# Mutating a minibinder against a DUF5615 protein

The target is a DUF5615 domain-containing protein from Cyanophyceae.

Target sequence: MTDEISVRLRDARPDDKIHLLLWDLPDETEILRIVHYNNAHHVNYRKNLLQRIHPGKSFLTLHHNLDTELNAIKSMCCGVDKQIILLEGFDCLITYLQVTPGSRITLFWKQLEETRKLEKLLWILLPQQLEPKNWPAERIKRIPSG

Starting binder sequence: SEEDEEDLEEVLATPAARRALSEENRERIRAAVRDGITVLLYFNVNGRASLLLRDKEGDEEEVFLYPSRN

All structures and binding changes here are computed predictions, not laboratory measurements.

## The binder's first helix and its strands

Does changing D to E at binder position 7 gain or lose affinity?

Prediction: Neither, so the starting design remains the running best. In the first helix, E7 keeps the salt bridge to target K57 and the contact with T61. Its added hydrogen bond to T61 brings no evident benefit.

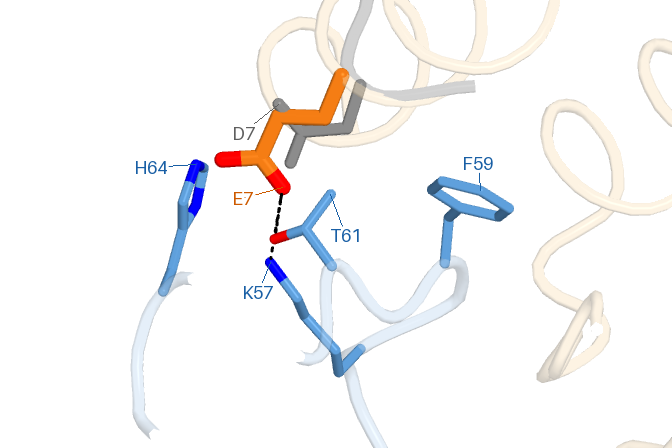
D to E at position 7, with the old side chain gray, the new one orange, and target K57, F59, T61 and H64 blue. These views use one predicted model apiece and draw its polar contacts as dashes; the text follows the consensus of the predictions, so the two can differ.

Is L to F at position 52 an improvement on the running best?

Prediction: No, roughly equal, and L52 stays. On the second strand, leucine rests against target R46 and L50, while phenylalanine meets only L50.

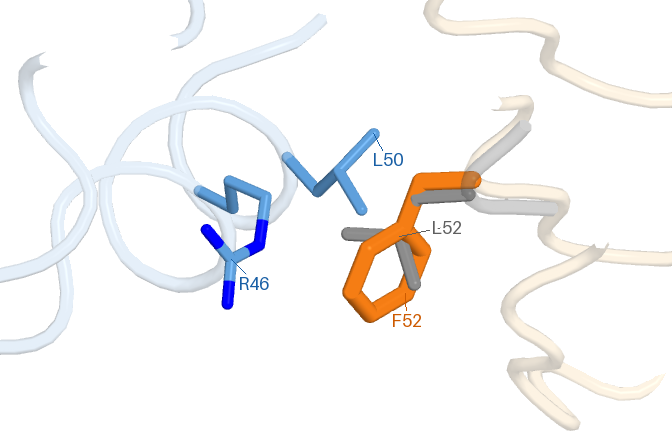
L to F at position 52, with target R46 and L50.

What is the binding consequence of Y to S at position 42?

Prediction: None. This first-strand tyrosine touches target R46 and C92. Serine keeps only C92, which suggests that the ring adds little here. The running best retains Y42.

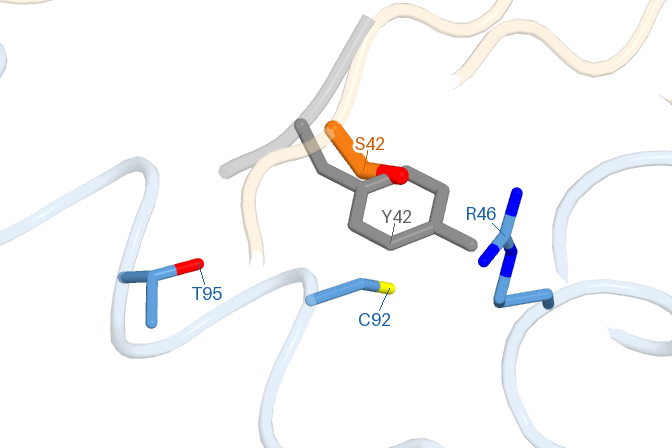
Y to S at position 42, with target R46, C92 and T95.

Does R to F at position 54 raise or lower affinity?

Prediction: It lowers affinity. The second-strand arginine hydrogen-bonds to the backbone of target L50. Phenylalanine cannot, and instead lies against target L49, L50, I53 and L60. That hydrophobic contact apparently fails to repay the loss of the bond and of some packing elsewhere.

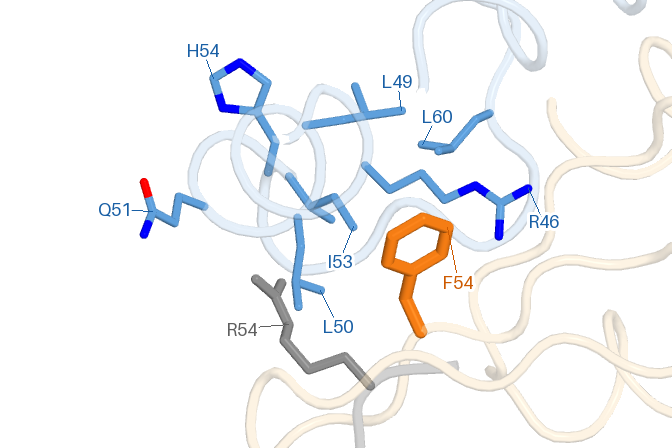
R to F at position 54, with target L49, L50, I53 and L60.

Would T to W at position 38 improve on the running best?

Prediction: No, a step backward. On the first strand, threonine touches target I53 and hydrogen-bonds to the K57 backbone. Tryptophan contacts target I53, K57 and S58 without that bond, and binder D4 loses its packing on K57 and S58. A small polar residue seems to suit this target loop better.

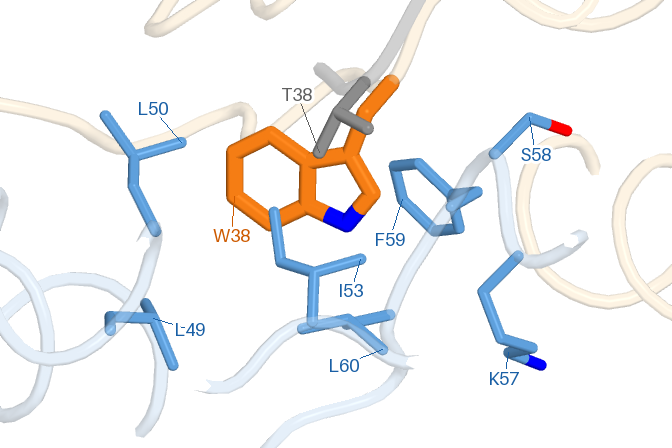
T to W at position 38, with target I53, K57 and S58.

## The target's loops and nearby helices

What verdict describes the effect on binding of T to I at position 14?

Prediction: Improvement. Threonine, in a binder loop, only grazes target V99 and P101, whereas isoleucine settles against T100 and P101. A larger, nonpolar side chain probably covers the proline ring better. This mutant becomes the running best.

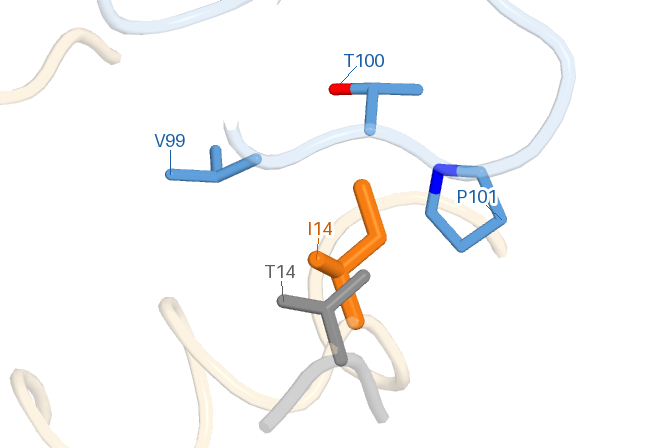
T to I at position 14, with target V99, T100 and P101.

Is affinity gained or lost with D to A at position 4?

Prediction: It is lost. The first-helix aspartate forms a salt bridge with target K57 and a hydrogen bond to the S58 backbone. Alanine still touches S58 but can make neither polar interaction, a likely reason for the drop.

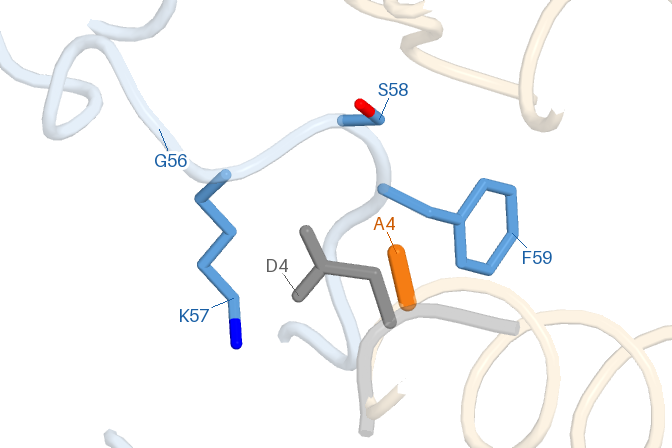
D to A at position 4, with target K57 and S58.

Do I to Y at position 37 and L to Y at position 52 together improve on the running best?

Prediction: No, they set it back. In a binder loop, I37 hardly reaches target S58, while Y37 makes a backbone hydrogen bond to it. Binder Y52 keeps target L50 but loses R46, and binder V33 loses target F59. Neither mutation can be blamed alone.

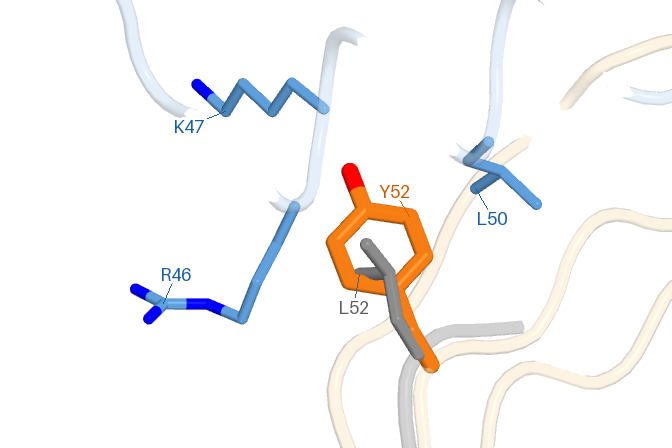
L to Y at position 52, with target R46, K47 and L50.

What follows for binding from T to W at position 38, now with I14 in the binder?

Prediction: Decline, and a large one. Tryptophan now lies against target L50, I53, S58 and L60, but again forfeits the hydrogen bond to the K57 backbone. Binder Y42 and R54 also lose hydrogen bonds, so the bulky ring may unsettle the surrounding interface.

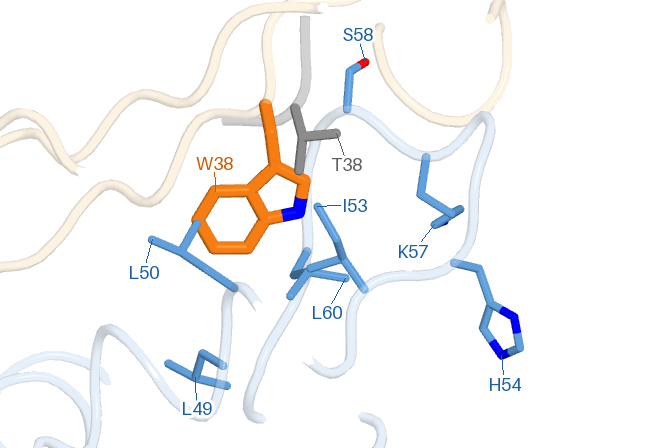
T to W at position 38, with target L50, I53, K57, S58 and L60.

Does a mutant with E to P at position 10 and N to M at position 44 gain or lose affinity?

Prediction: It loses a great deal. Binder E10 only brushes target H63 and H64, as first-strand N44 does target T95. The mutant cannot be placed reliably on the target, so contacts offer no explanation. Proline may disrupt the first helix, but its effect is not isolated.

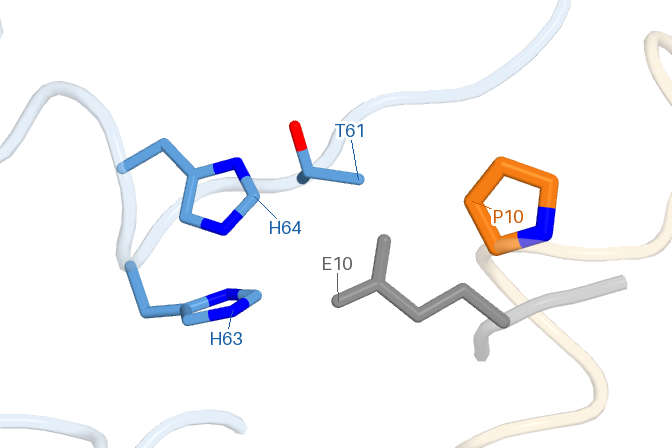
E to P at position 10, with target T61, H63 and H64.

Is D to E at position 7, paired with I to S at position 14, an improvement?

Prediction: No, a long step backward. Binder E7 keeps target T61 and gains a salt bridge to K57, while S14 gives up isoleucine's packing on target T100 and P101. Since E7 was neutral in the starting design, the serine is the likelier cause.

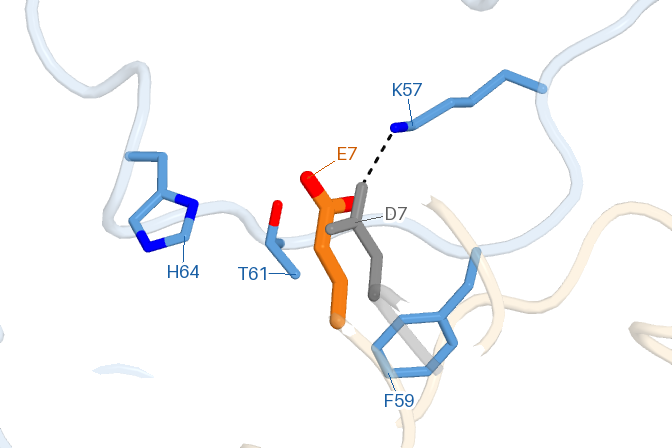
D to E at position 7, with target K57, F59, T61 and H64.

## Around target F59 and Y96

How does binding respond to L to V at position 40 plus F to Y at position 43?

Prediction: Improvement. Both first-strand mutations enter the running best. Valine trades target L49 for L60 while keeping L62, and neighboring binder V39 gains a backbone hydrogen bond with L60. Binder Y43 repeats phenylalanine's contacts with target T95, Y96 and V99. This mutant alone cannot divide the credit.

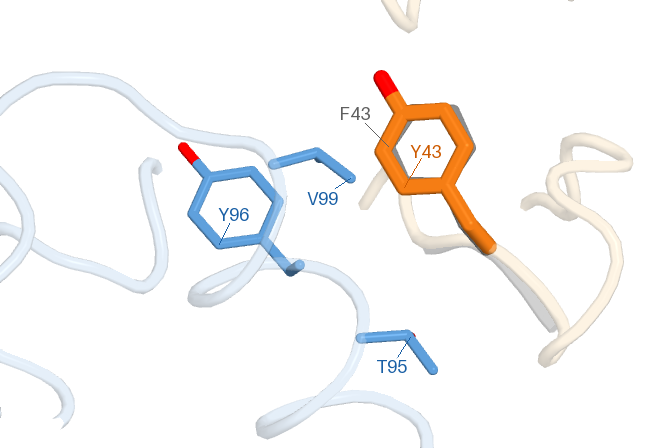
F to Y at position 43, with target T95, Y96 and V99.

Does reverting Y to F at position 43 gain or lose affinity?

Prediction: Neither, and Y43 stays. Both residues rest on target Y96 and V99 and make a backbone hydrogen bond to T95. This points to binder V40 as the source of the preceding gain, perhaps because valine favors strand geometry and lets the backbones pair more closely.

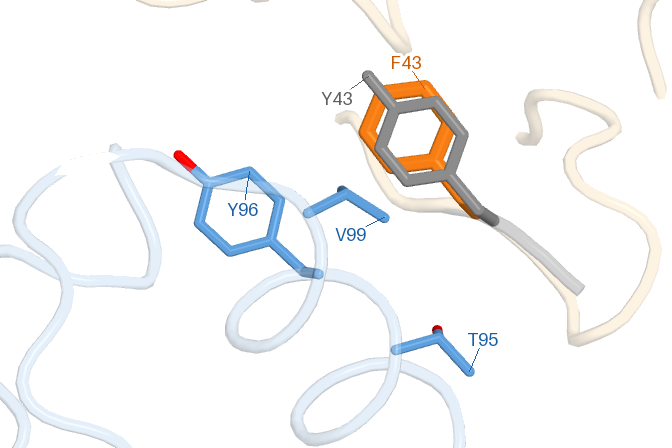
Y to F at position 43, with target T95, Y96 and V99.

Is D to W at position 4 better than the running best?

Prediction: No, it is worse. Tryptophan touches target S58 but loses aspartate's hydrogen bonds to it and the salt bridge to K57. With small and large replacements both falling short, the carboxylate appears to matter more than size.

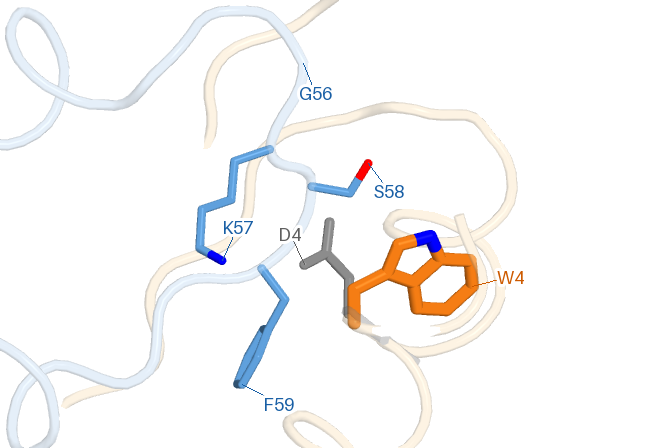
D to W at position 4, with target K57 and S58.

What effect does Y to W at position 43 have on binding?

Prediction: None, so Y43 is retained. The larger ring preserves the contacts with target T95, Y96 and V99. Binder V39 loses its backbone bond to target L60 at no clear cost, so that bond may not fully explain the benefit of V40.

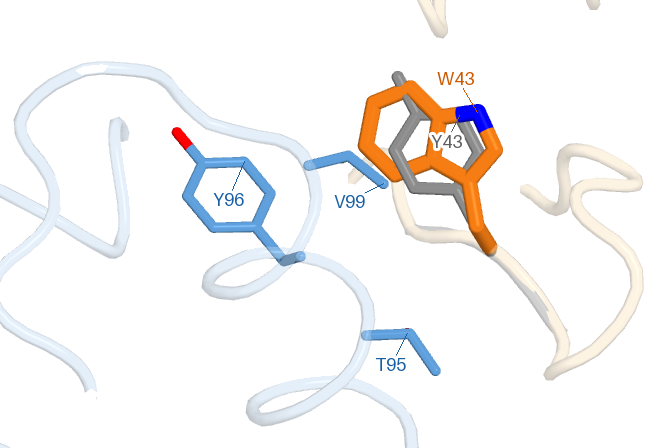
Y to W at position 43, with target T95, Y96 and V99.

## The binder's sheet and the helix beside it

Does affinity rise or fall with L to M at position 53?

Prediction: Neither, and L53 stays. Both side chains on the second strand scarcely reach target L50, presumably leaving little to gain or lose.

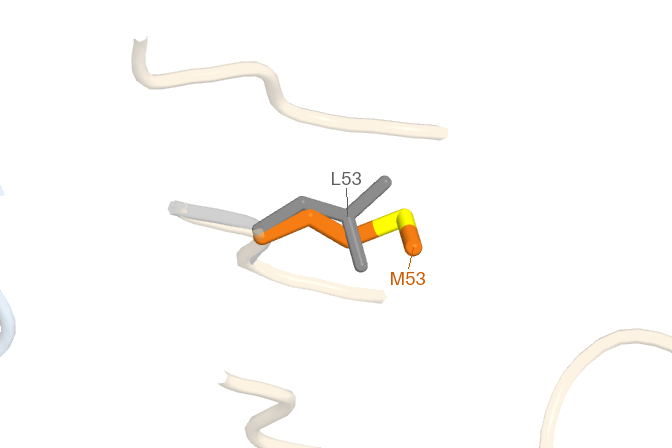
L to M at position 53, with no target residue near enough to draw.

Does V to Q at position 11 improve on the running best?

Prediction: Yes, and it becomes the running best. From the first helix, valine contacts only target F59. Glutamine keeps that contact and also reaches target Y96, packing against it and forming a hydrogen bond. Its length and polar tip plausibly explain the gain, though other contacts shift too, with binder L41 now meeting F59.

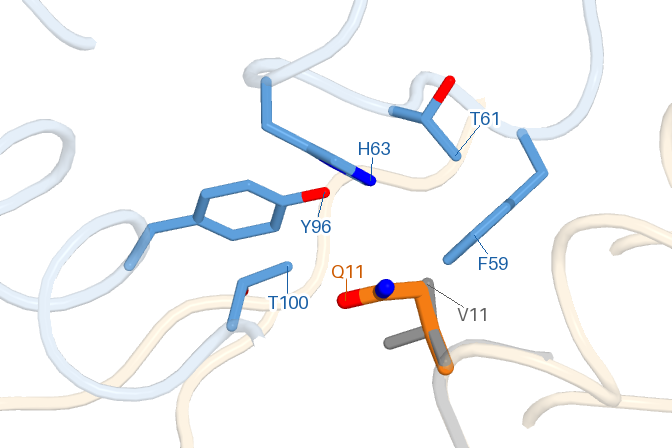
V to Q at position 11, with target F59, Y96 and T100.

With Q11 in the binder, what verdict sums up the binding effect of Y to F at position 43?

Prediction: None. Either residue touches target V99 and keeps the backbone hydrogen bond to T95, so the hydroxyl again looks dispensable. Y43 remains.

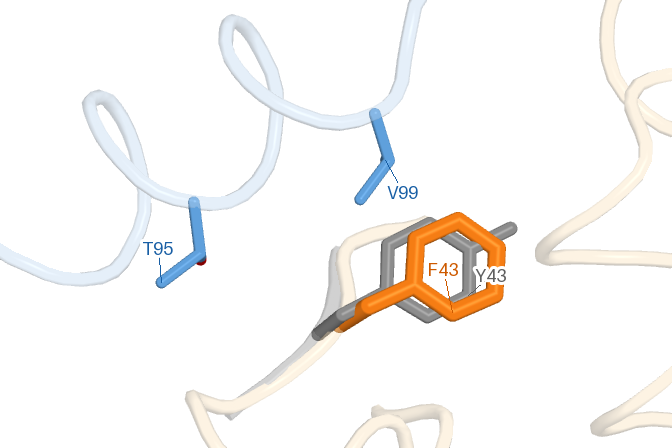
Y to F at position 43, with target T95 and V99.

Does L to I at position 41 gain or lose affinity?

Prediction: It loses affinity, so L41 stays. Both isomers sit against target F59 from the first strand, and the contacts do not explain the difference.

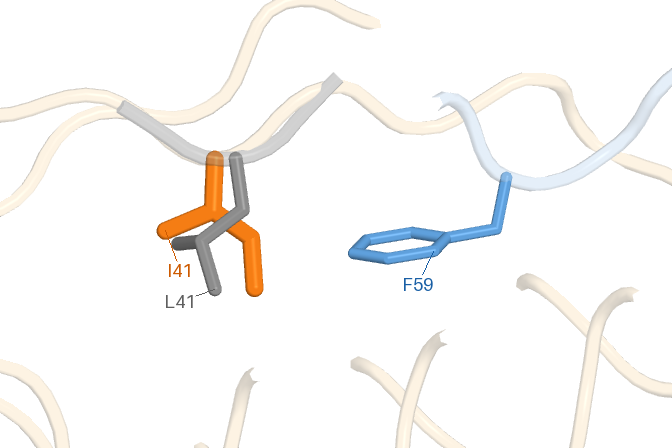
L to I at position 41, with target F59.

## The whole interface

The best design carries T to I at position 14, L to V at position 40, F to Y at position 43 and V to Q at position 11. It is predicted to bind far better than the start, with a confidently modelled interface.

Final binder sequence: SEEDEEDLEEQLAIPAARRALSEENRERIRAAVRDGITVVLYYNVNGRASLLLRDKEGDEEEVFLYPSRN

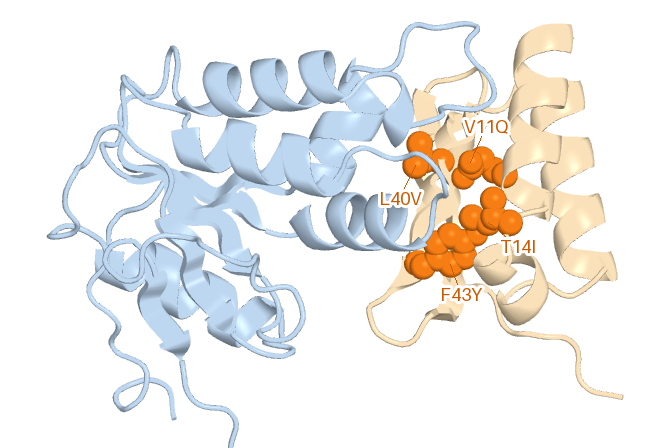
The final complex, with the target pale blue, the binder pale orange and the side chains that differ from the start as orange spheres.

The predictions favor a binder whose first strand pairs, through V39, with the backbone of target S58 and L60, while binder L8, V33, V39 and L41 gather around target F59. The gains come from a hydrophobic isoleucine at position 14 beside target P101, a glutamine at 11 that reaches target Y96 and, by inference, a compact valine at 40 beside target L60.

They also favor keeping the binder's polar anchors: D4 for the charge of target K57, and T38 and R54 for hydrogen bonds to the target backbone. Binder position 43 accepts F, Y or W, while 41 prefers leucine to isoleucine. The changes to avoid are removing the carboxylate at 4, putting bulky aromatics in place of those anchors and, on the weaker evidence of paired mutations, serine at 14, proline at 10 with methionine at 44, or tyrosines at both 37 and 52.